Substitutions in a nanobody directed at a penicillinase repressor

The starting design was a nanobody modelled against a helical patch and its neighbouring loops and strands on a penicillinase repressor from Lachnospiraceae. All structures and binding effects described here were computed, not measured.

Target sequence: MKELHELTKSELEIMKILWQADHDLLLSEILPLIEQKFNKSWKRQTVSTFLSHLIEKGVATSYRKGRYFYYRAIVTEDSYKLNEINNTVNFWCNGSVKNLISALCDQEKLSISQTEKIERILDELDN

Starting nanobody: EVQLVESGGGLVQAGGSLRLSCVASGIISDKNVMAWYRQPPGNERDWVATIYDDRTDYADSVKGRFTVSRDNAKNTLYLQMNSLEPEDTATYYCWDYDRNIWGQGTLVTVSS

Predicted starting complex, target first:
Amino acid sequence: MKELHELTKSELEIMKILWQADHDLLLSEILPLIEQKFNKSWKRQTVSTFLSHLIEKGVATSYRKGRYFYYRAIVTEDSYKLNEINNTVNFWCNGSVKNLISALCDQEKLSISQTEKIERILDELDN
Amino acid sequence: EVQLVESGGGLVQAGGSLRLSCVASGIISDKNVMAWYRQPPGNERDWVATIYDDRTDYADSVKGRFTVSRDNAKNTLYLQMNSLEPEDTATYYCWDYDRNIWGQGTLVTVSS
Repeated sequence: MKELHELTKSELEIMKILWQADHDLLLSEILPLIEQKFNKSWKRQTVSTFLSHLIEKGVATSYRKGRYFYYRAIVTEDSYKLNEINNTVNFWCNGSVKNLISALCDQEKLSISQTEKIERILDELDN
Repeated sequence: EVQLVESGGGLVQAGGSLRLSCVASGIISDKNVMAWYRQPPGNERDWVATIYDDRTDYADSVKGRFTVSRDNAKNTLYLQMNSLEPEDTATYYCWDYDRNIWGQGTLVTVSS
């Protein structure tokens, strides 16, 4: 799986707007959508700069139609989510899904029986 | 099951006016981002206008001639089109971002 660039919170907010739309969006549409969904009143140039960064990072693209630029995502939301989960496991769990699941199970106060069953299953996956 | 239905299109001479309506089958409010698009014959859909709360924005080609508005009590979005030109000939669509749906369109033909 190709590793994707990490997005800032503001960049991810713009990507969520692009992912929800069923068609390519103009900057004039993205501006009010950011305010509606994220309660931010960014100026046109600010959003244009964020879009340029997203294009440079390879998660969005633009094209010109008449006098306007249209924007769309070129990485699916599901693909981005999977990449973020993998990065989290690699960084915090030393690349081990077993370590992630064990940490979550410790937090959930599972019974001894449930913990042993889960660990047996996880040991089978590692082997 | 939510639908948008456009109406008010027709044949009009250049310089004339039309008012398009888009009736939603669900409740709309000032918090909905809605837009008008148009598709000229043989071309792709082009953005015309957007409305959110009390703010509107327009394509340069229609600015000063077209006005978007809505009546939330009637669940209706309007496009008032004045000083129509032959280049405004298109099928006009309304769009609702939150529901991510389009209407079926209403044809506007502007003759010389």

Residues are numbered sequentially along each chain, without an antibody scheme. In the binder's CDR3, Y97 lay against target I17, Q20, A21 and L33, and D98 hydrogen-bonded to target Q36. V33 in CDR1 and Y52 in CDR2 rested on the helix carrying target P32 and Q36, where binder R55 paired with target E35. The framework also took part, with Y37 and W47 meeting target E29, and E44 and D46 pairing with target K65.

Y52D+R55Y+Y97G, placed in the starting design, was predicted to be unfavorable to binding. The variant could not be placed reliably on the target. It gave up two contacting rings and the charge that paired with target E35, and any of these losses could have mattered. The starting sequence remained the working design.

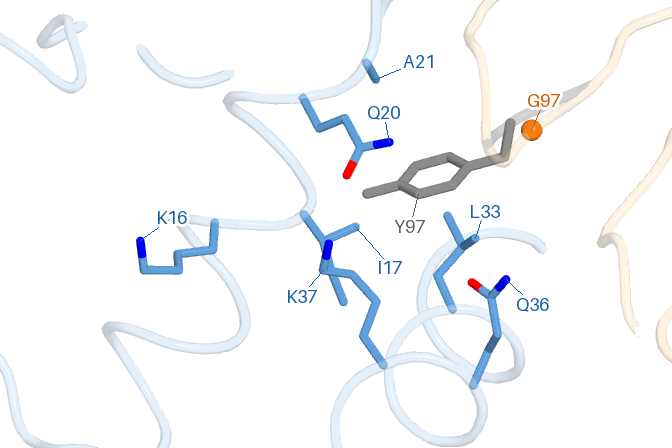
Y97G, overlaid on the earlier pose near target I17, Q20 and L33, with the old side chain gray, the new one orange and target residues blue. Throughout, dashed lines are the polar contacts of just the one model drawn; the text follows the consensus of the predictions, so the two can differ.

Variant K31D+D57W was computed to be strongly affinity-enhancing. Binder position 31 in CDR1 kept its backbone hydrogen bond to target Q36. In CDR2, D57 had hydrogen-bonded to target S28, whereas W57 lay against target P32. Binder T50 replaced Y52 on that proline, and hydrogen bonds to target Y68 and I17 were lost. An indole suits proline's nonpolar ring, a plausible source of the gain, although D57W was not tested alone. Both substitutions entered the working design.

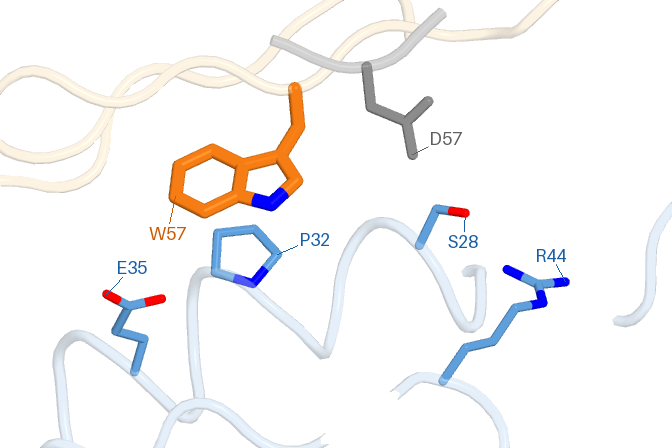
D57W beside target S28, P32 and E35.

According to the model, V33R+D98N probably lowered affinity sharply. Binder V33 had touched target L33 and Q36, and binder D98 had bonded to that glutamine, but no dependable arrangement emerged for their replacements. A long, charged arginine may fit poorly beside leucine, though either substitution could have contributed. Neither was kept.

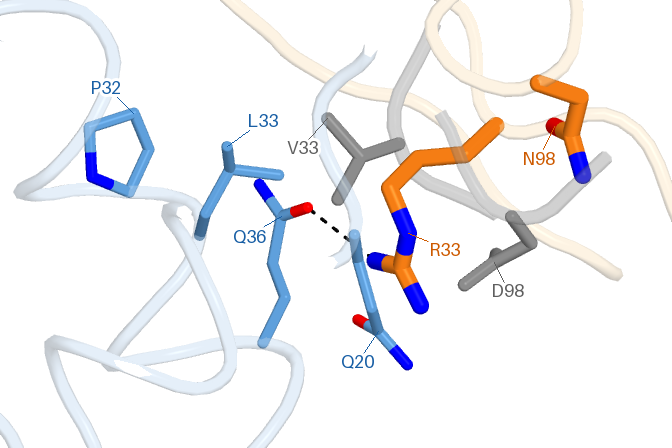
V33R+D98N with target Q20, P32, L33 and Q36.

With N100V, the predicted association with the target held. This CDR3 asparagine had made hydrogen bonds to the target backbone at Q20 and D22, while valine merely rested against the latter. Those bonds apparently added little net benefit. The working design retained N100.

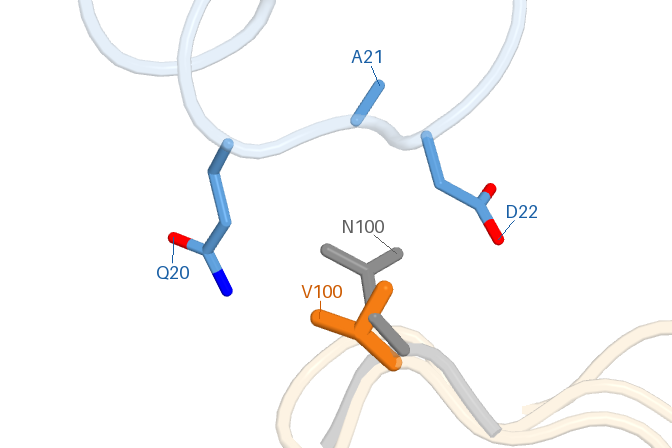
N100V next to target Q20, A21 and D22.

The substitution Y97L brought a steep decline in predicted binding and was discarded. Tyrosine had covered target Q20 and L33, and the leucine variant had no trustworthy placement. Hydrophobicity alone seemed insufficient here, perhaps because a branched side chain cannot reproduce a broad, flat ring.

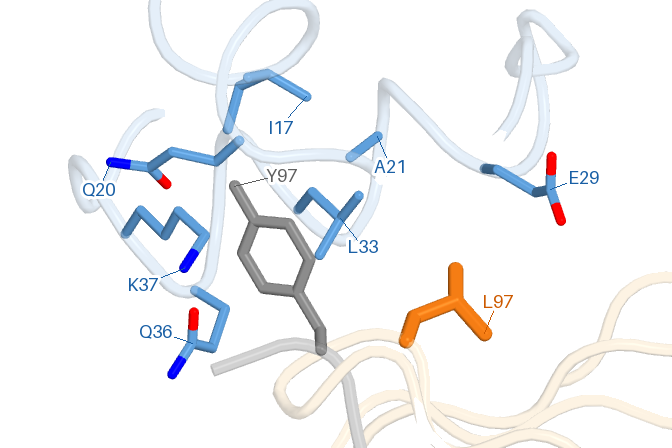
Y97L among target I17, Q20, A21 and L33.

In the working design, Y52F+W57L+D98E appeared highly unfavorable to modelled binding and was not adopted. The old residues had met target E35, Q36 and P32, but the new contacts were uncertain. Removing the indole from the proline is one possible cause, inseparable here from the other two changes.

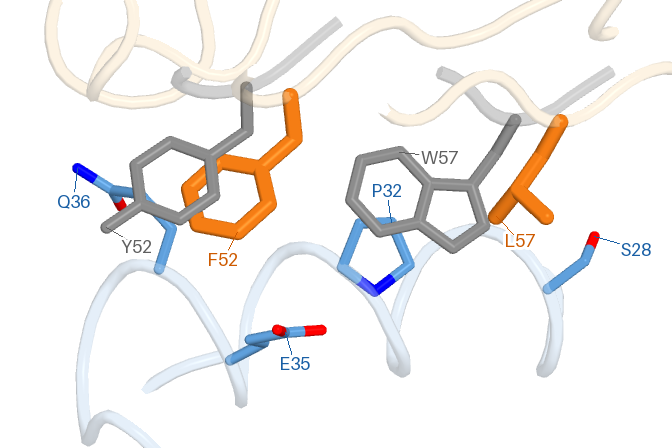
Y52F+W57L near target S28, P32, E35 and Q36.

Variant Y97F was predicted to be affinity-enhancing. Phenylalanine preserved the packing against target Q20 and L33, although a backbone hydrogen bond to the glutamine was absent from this model, and binder E44 gained packing against target K65. The tyrosine's earlier bond to target I17 had already gone, so removing its hydroxyl may have spared the cost of burying an unpaired polar group. F97 was carried forward.

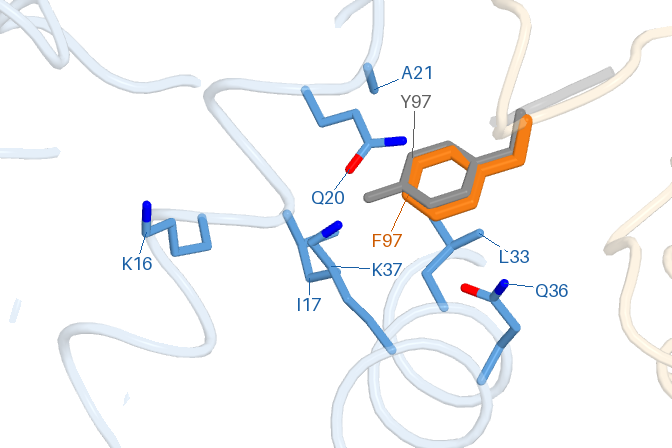
Y97F with target I17, Q20, A21 and L33.

By the calculation, D98N probably lowered affinity for the target. Aspartate had hydrogen-bonded to target Q36, whereas asparagine only grazed target Q20 and Q36. A charged carboxylate is generally a stronger acceptor than an amide, which may explain the difference. D98 stayed.

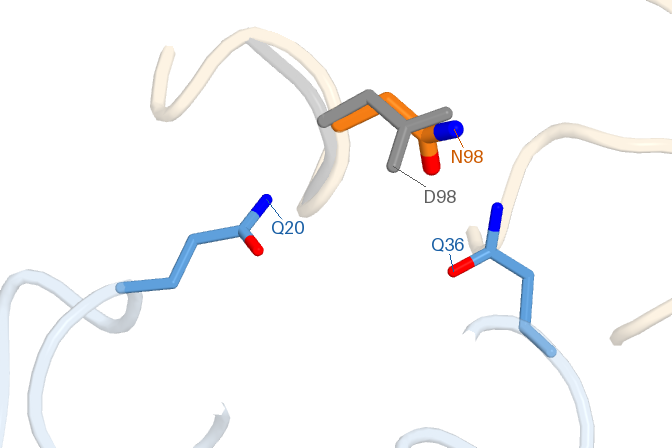
D98N beside target Q20 and Q36.

With R55Q, the modelled association deteriorated greatly. Arginine had both lain along target E35 and formed a salt bridge with it, while glutamine offered only a hydrogen bond. This suggested that the glutamate needed a positively charged partner, and the working design kept R55.

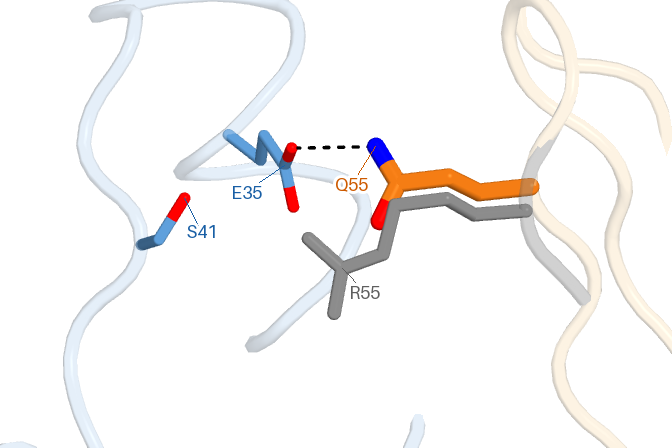
R55Q with target E35 and S41.

The combination V33N+Y52K+D98N produced a large decline in expected binding and was set aside. Its position on the target was unresolved. It put polar side chains where binder V33 and Y52 had contacted the target helix, and it included the already unfavorable D98N, so the loss could not be assigned to one site.

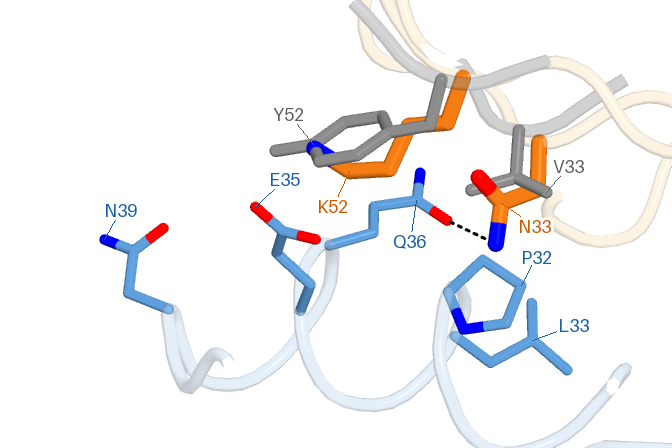
V33N+Y52K near target P32, L33, E35 and Q36.

D31G seemed inconsequential for predicted binding. The hydrogen bond to target Q36 survived, as it came from the binder's backbone and needed no side chain. Shifts elsewhere, including a salt bridge from binder D46 to target K65, brought no net advantage, and D31 was retained.

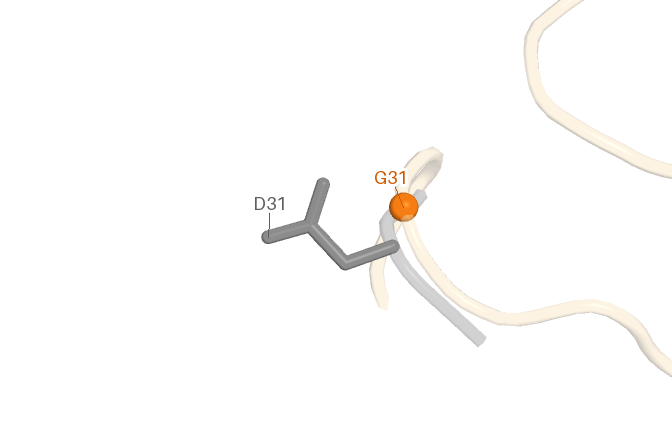
D31G, with no target residue near enough to be drawn.

Variant F97M was computed to be severely affinity-lowering. The phenyl ring had sat against target Q20 and L33, and with methionine the complex could not be modelled with confidence. Like leucine, this nonpolar but nonaromatic residue apparently could not stand in for a ring. F97 remained.

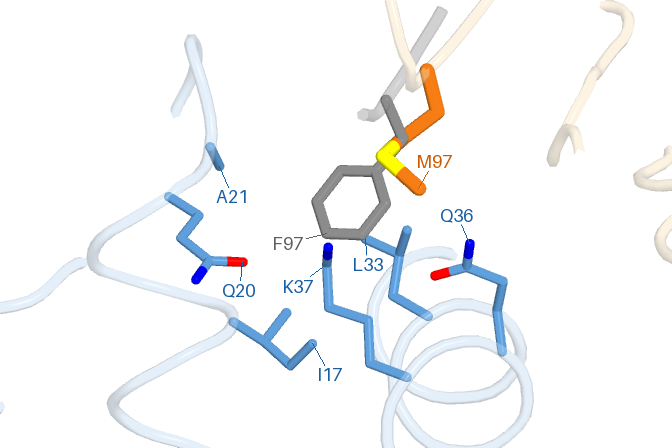
F97M among target I17, Q20, A21 and L33.

The model indicated that D31Y probably left affinity unaltered. The backbone bond to target Q36 again persisted, and binder D46 again paired with target K65. Similar results for aspartate, glycine and tyrosine implied that this side chain lay outside the interface. The working design was unchanged.

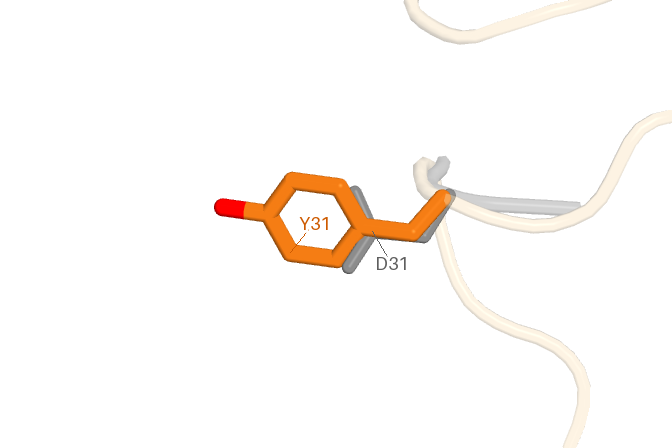
D31Y, with no target residue within drawing range.

With Y52H+F97V, the predicted association weakened drastically, and the pair was dropped. No reliable structure showed what replaced the contacts of binder Y52 with target E35 and Q36, or of binder F97 with target Q20 and L33. The result agreed with other ring losses at binder position 97, though the histidine may also have contributed.

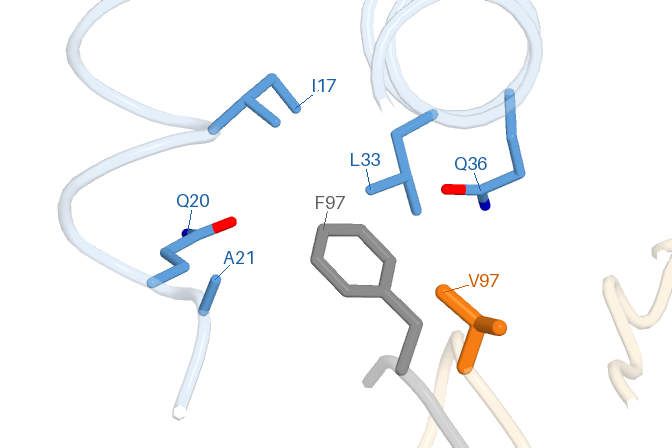
F97V near target I17, Q20, A21 and L33.

The substitution V33F led to a large fall in computed binding and was rejected. Valine had fitted against target L33 and Q36, whereas the phenylalanine variant found no convincing placement. Since both residues are nonpolar, crowding against the helix is the likeliest explanation.

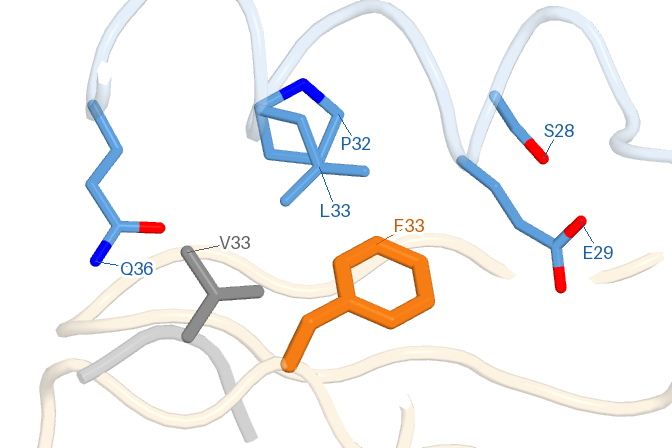
V33F beside target E29, P32, L33 and Q36.

Y52T+R55K+D98E, placed in the working design, was predicted to favor binding. Binder T52 touched target P32 and Q36, where tyrosine had touched target E35 and Q36, and binder K55 preserved the salt bridge to target E35. Binder E98 exchanged the hydrogen bond with target Q36 for a salt bridge to target K37 and a backbone bond to target Q20. Meanwhile, binder D53 took over from D31 in bonding to target Q36. The longer glutamate may have supplied extra reach and the smaller threonine a closer approach, but no substitution was isolated, and D98E had also appeared in an unfavorable combination. All three were kept.

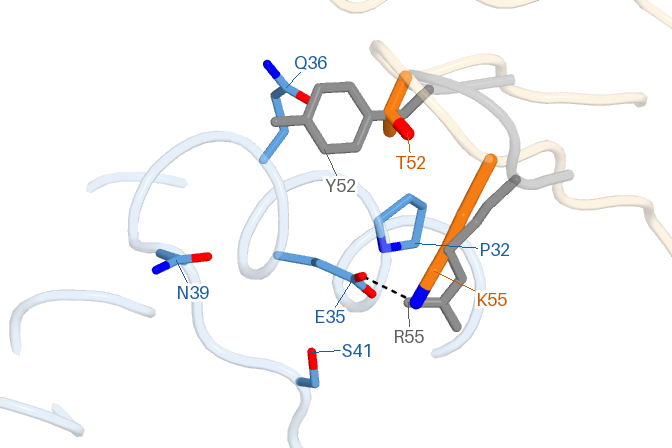
Y52T+R55K with target P32, E35 and Q36.

The best design overall therefore carried K31D+Y52T+R55K+D57W+Y97F+D98E. Its interface was modelled with confidence, and its predicted binding was far better than that of the start.

Final nanobody: EVQLVESGGGLVQAGGSLRLSCVASGIISDDNVMAWYRQPPGNERDWVATITDDKTWYADSVKGRFTVSRDNAKNTLYLQMNSLEPEDTATYYCWDFERNIWGQGTLVTVSS

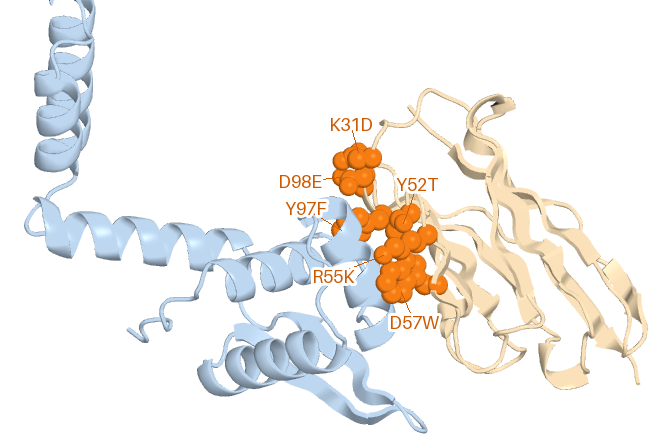
The whole final complex, with the target pale blue, the binder pale orange and side chains that differ from the start as orange spheres.

For this target, the predictions favor an aromatic ring at binder position 97, preferably phenylalanine, against target I17, Q20 and L33, and a compact valine at binder position 33. They favor a positive charge at binder position 55 for target E35 and an acid at binder position 98 for target Q36 or K37. Binder W57 and T52 against target P32 are supported only in combinations. Binder position 31 appears permissive, and position 100 accepted valine. Binder Y37, W47, W95 and W102, around target H23 and E29, stayed in the interface but were never varied. The changes to avoid are nonaromatic residues at binder position 97, bulk at 33, and neutral amides in place of the charges at 55 and 98.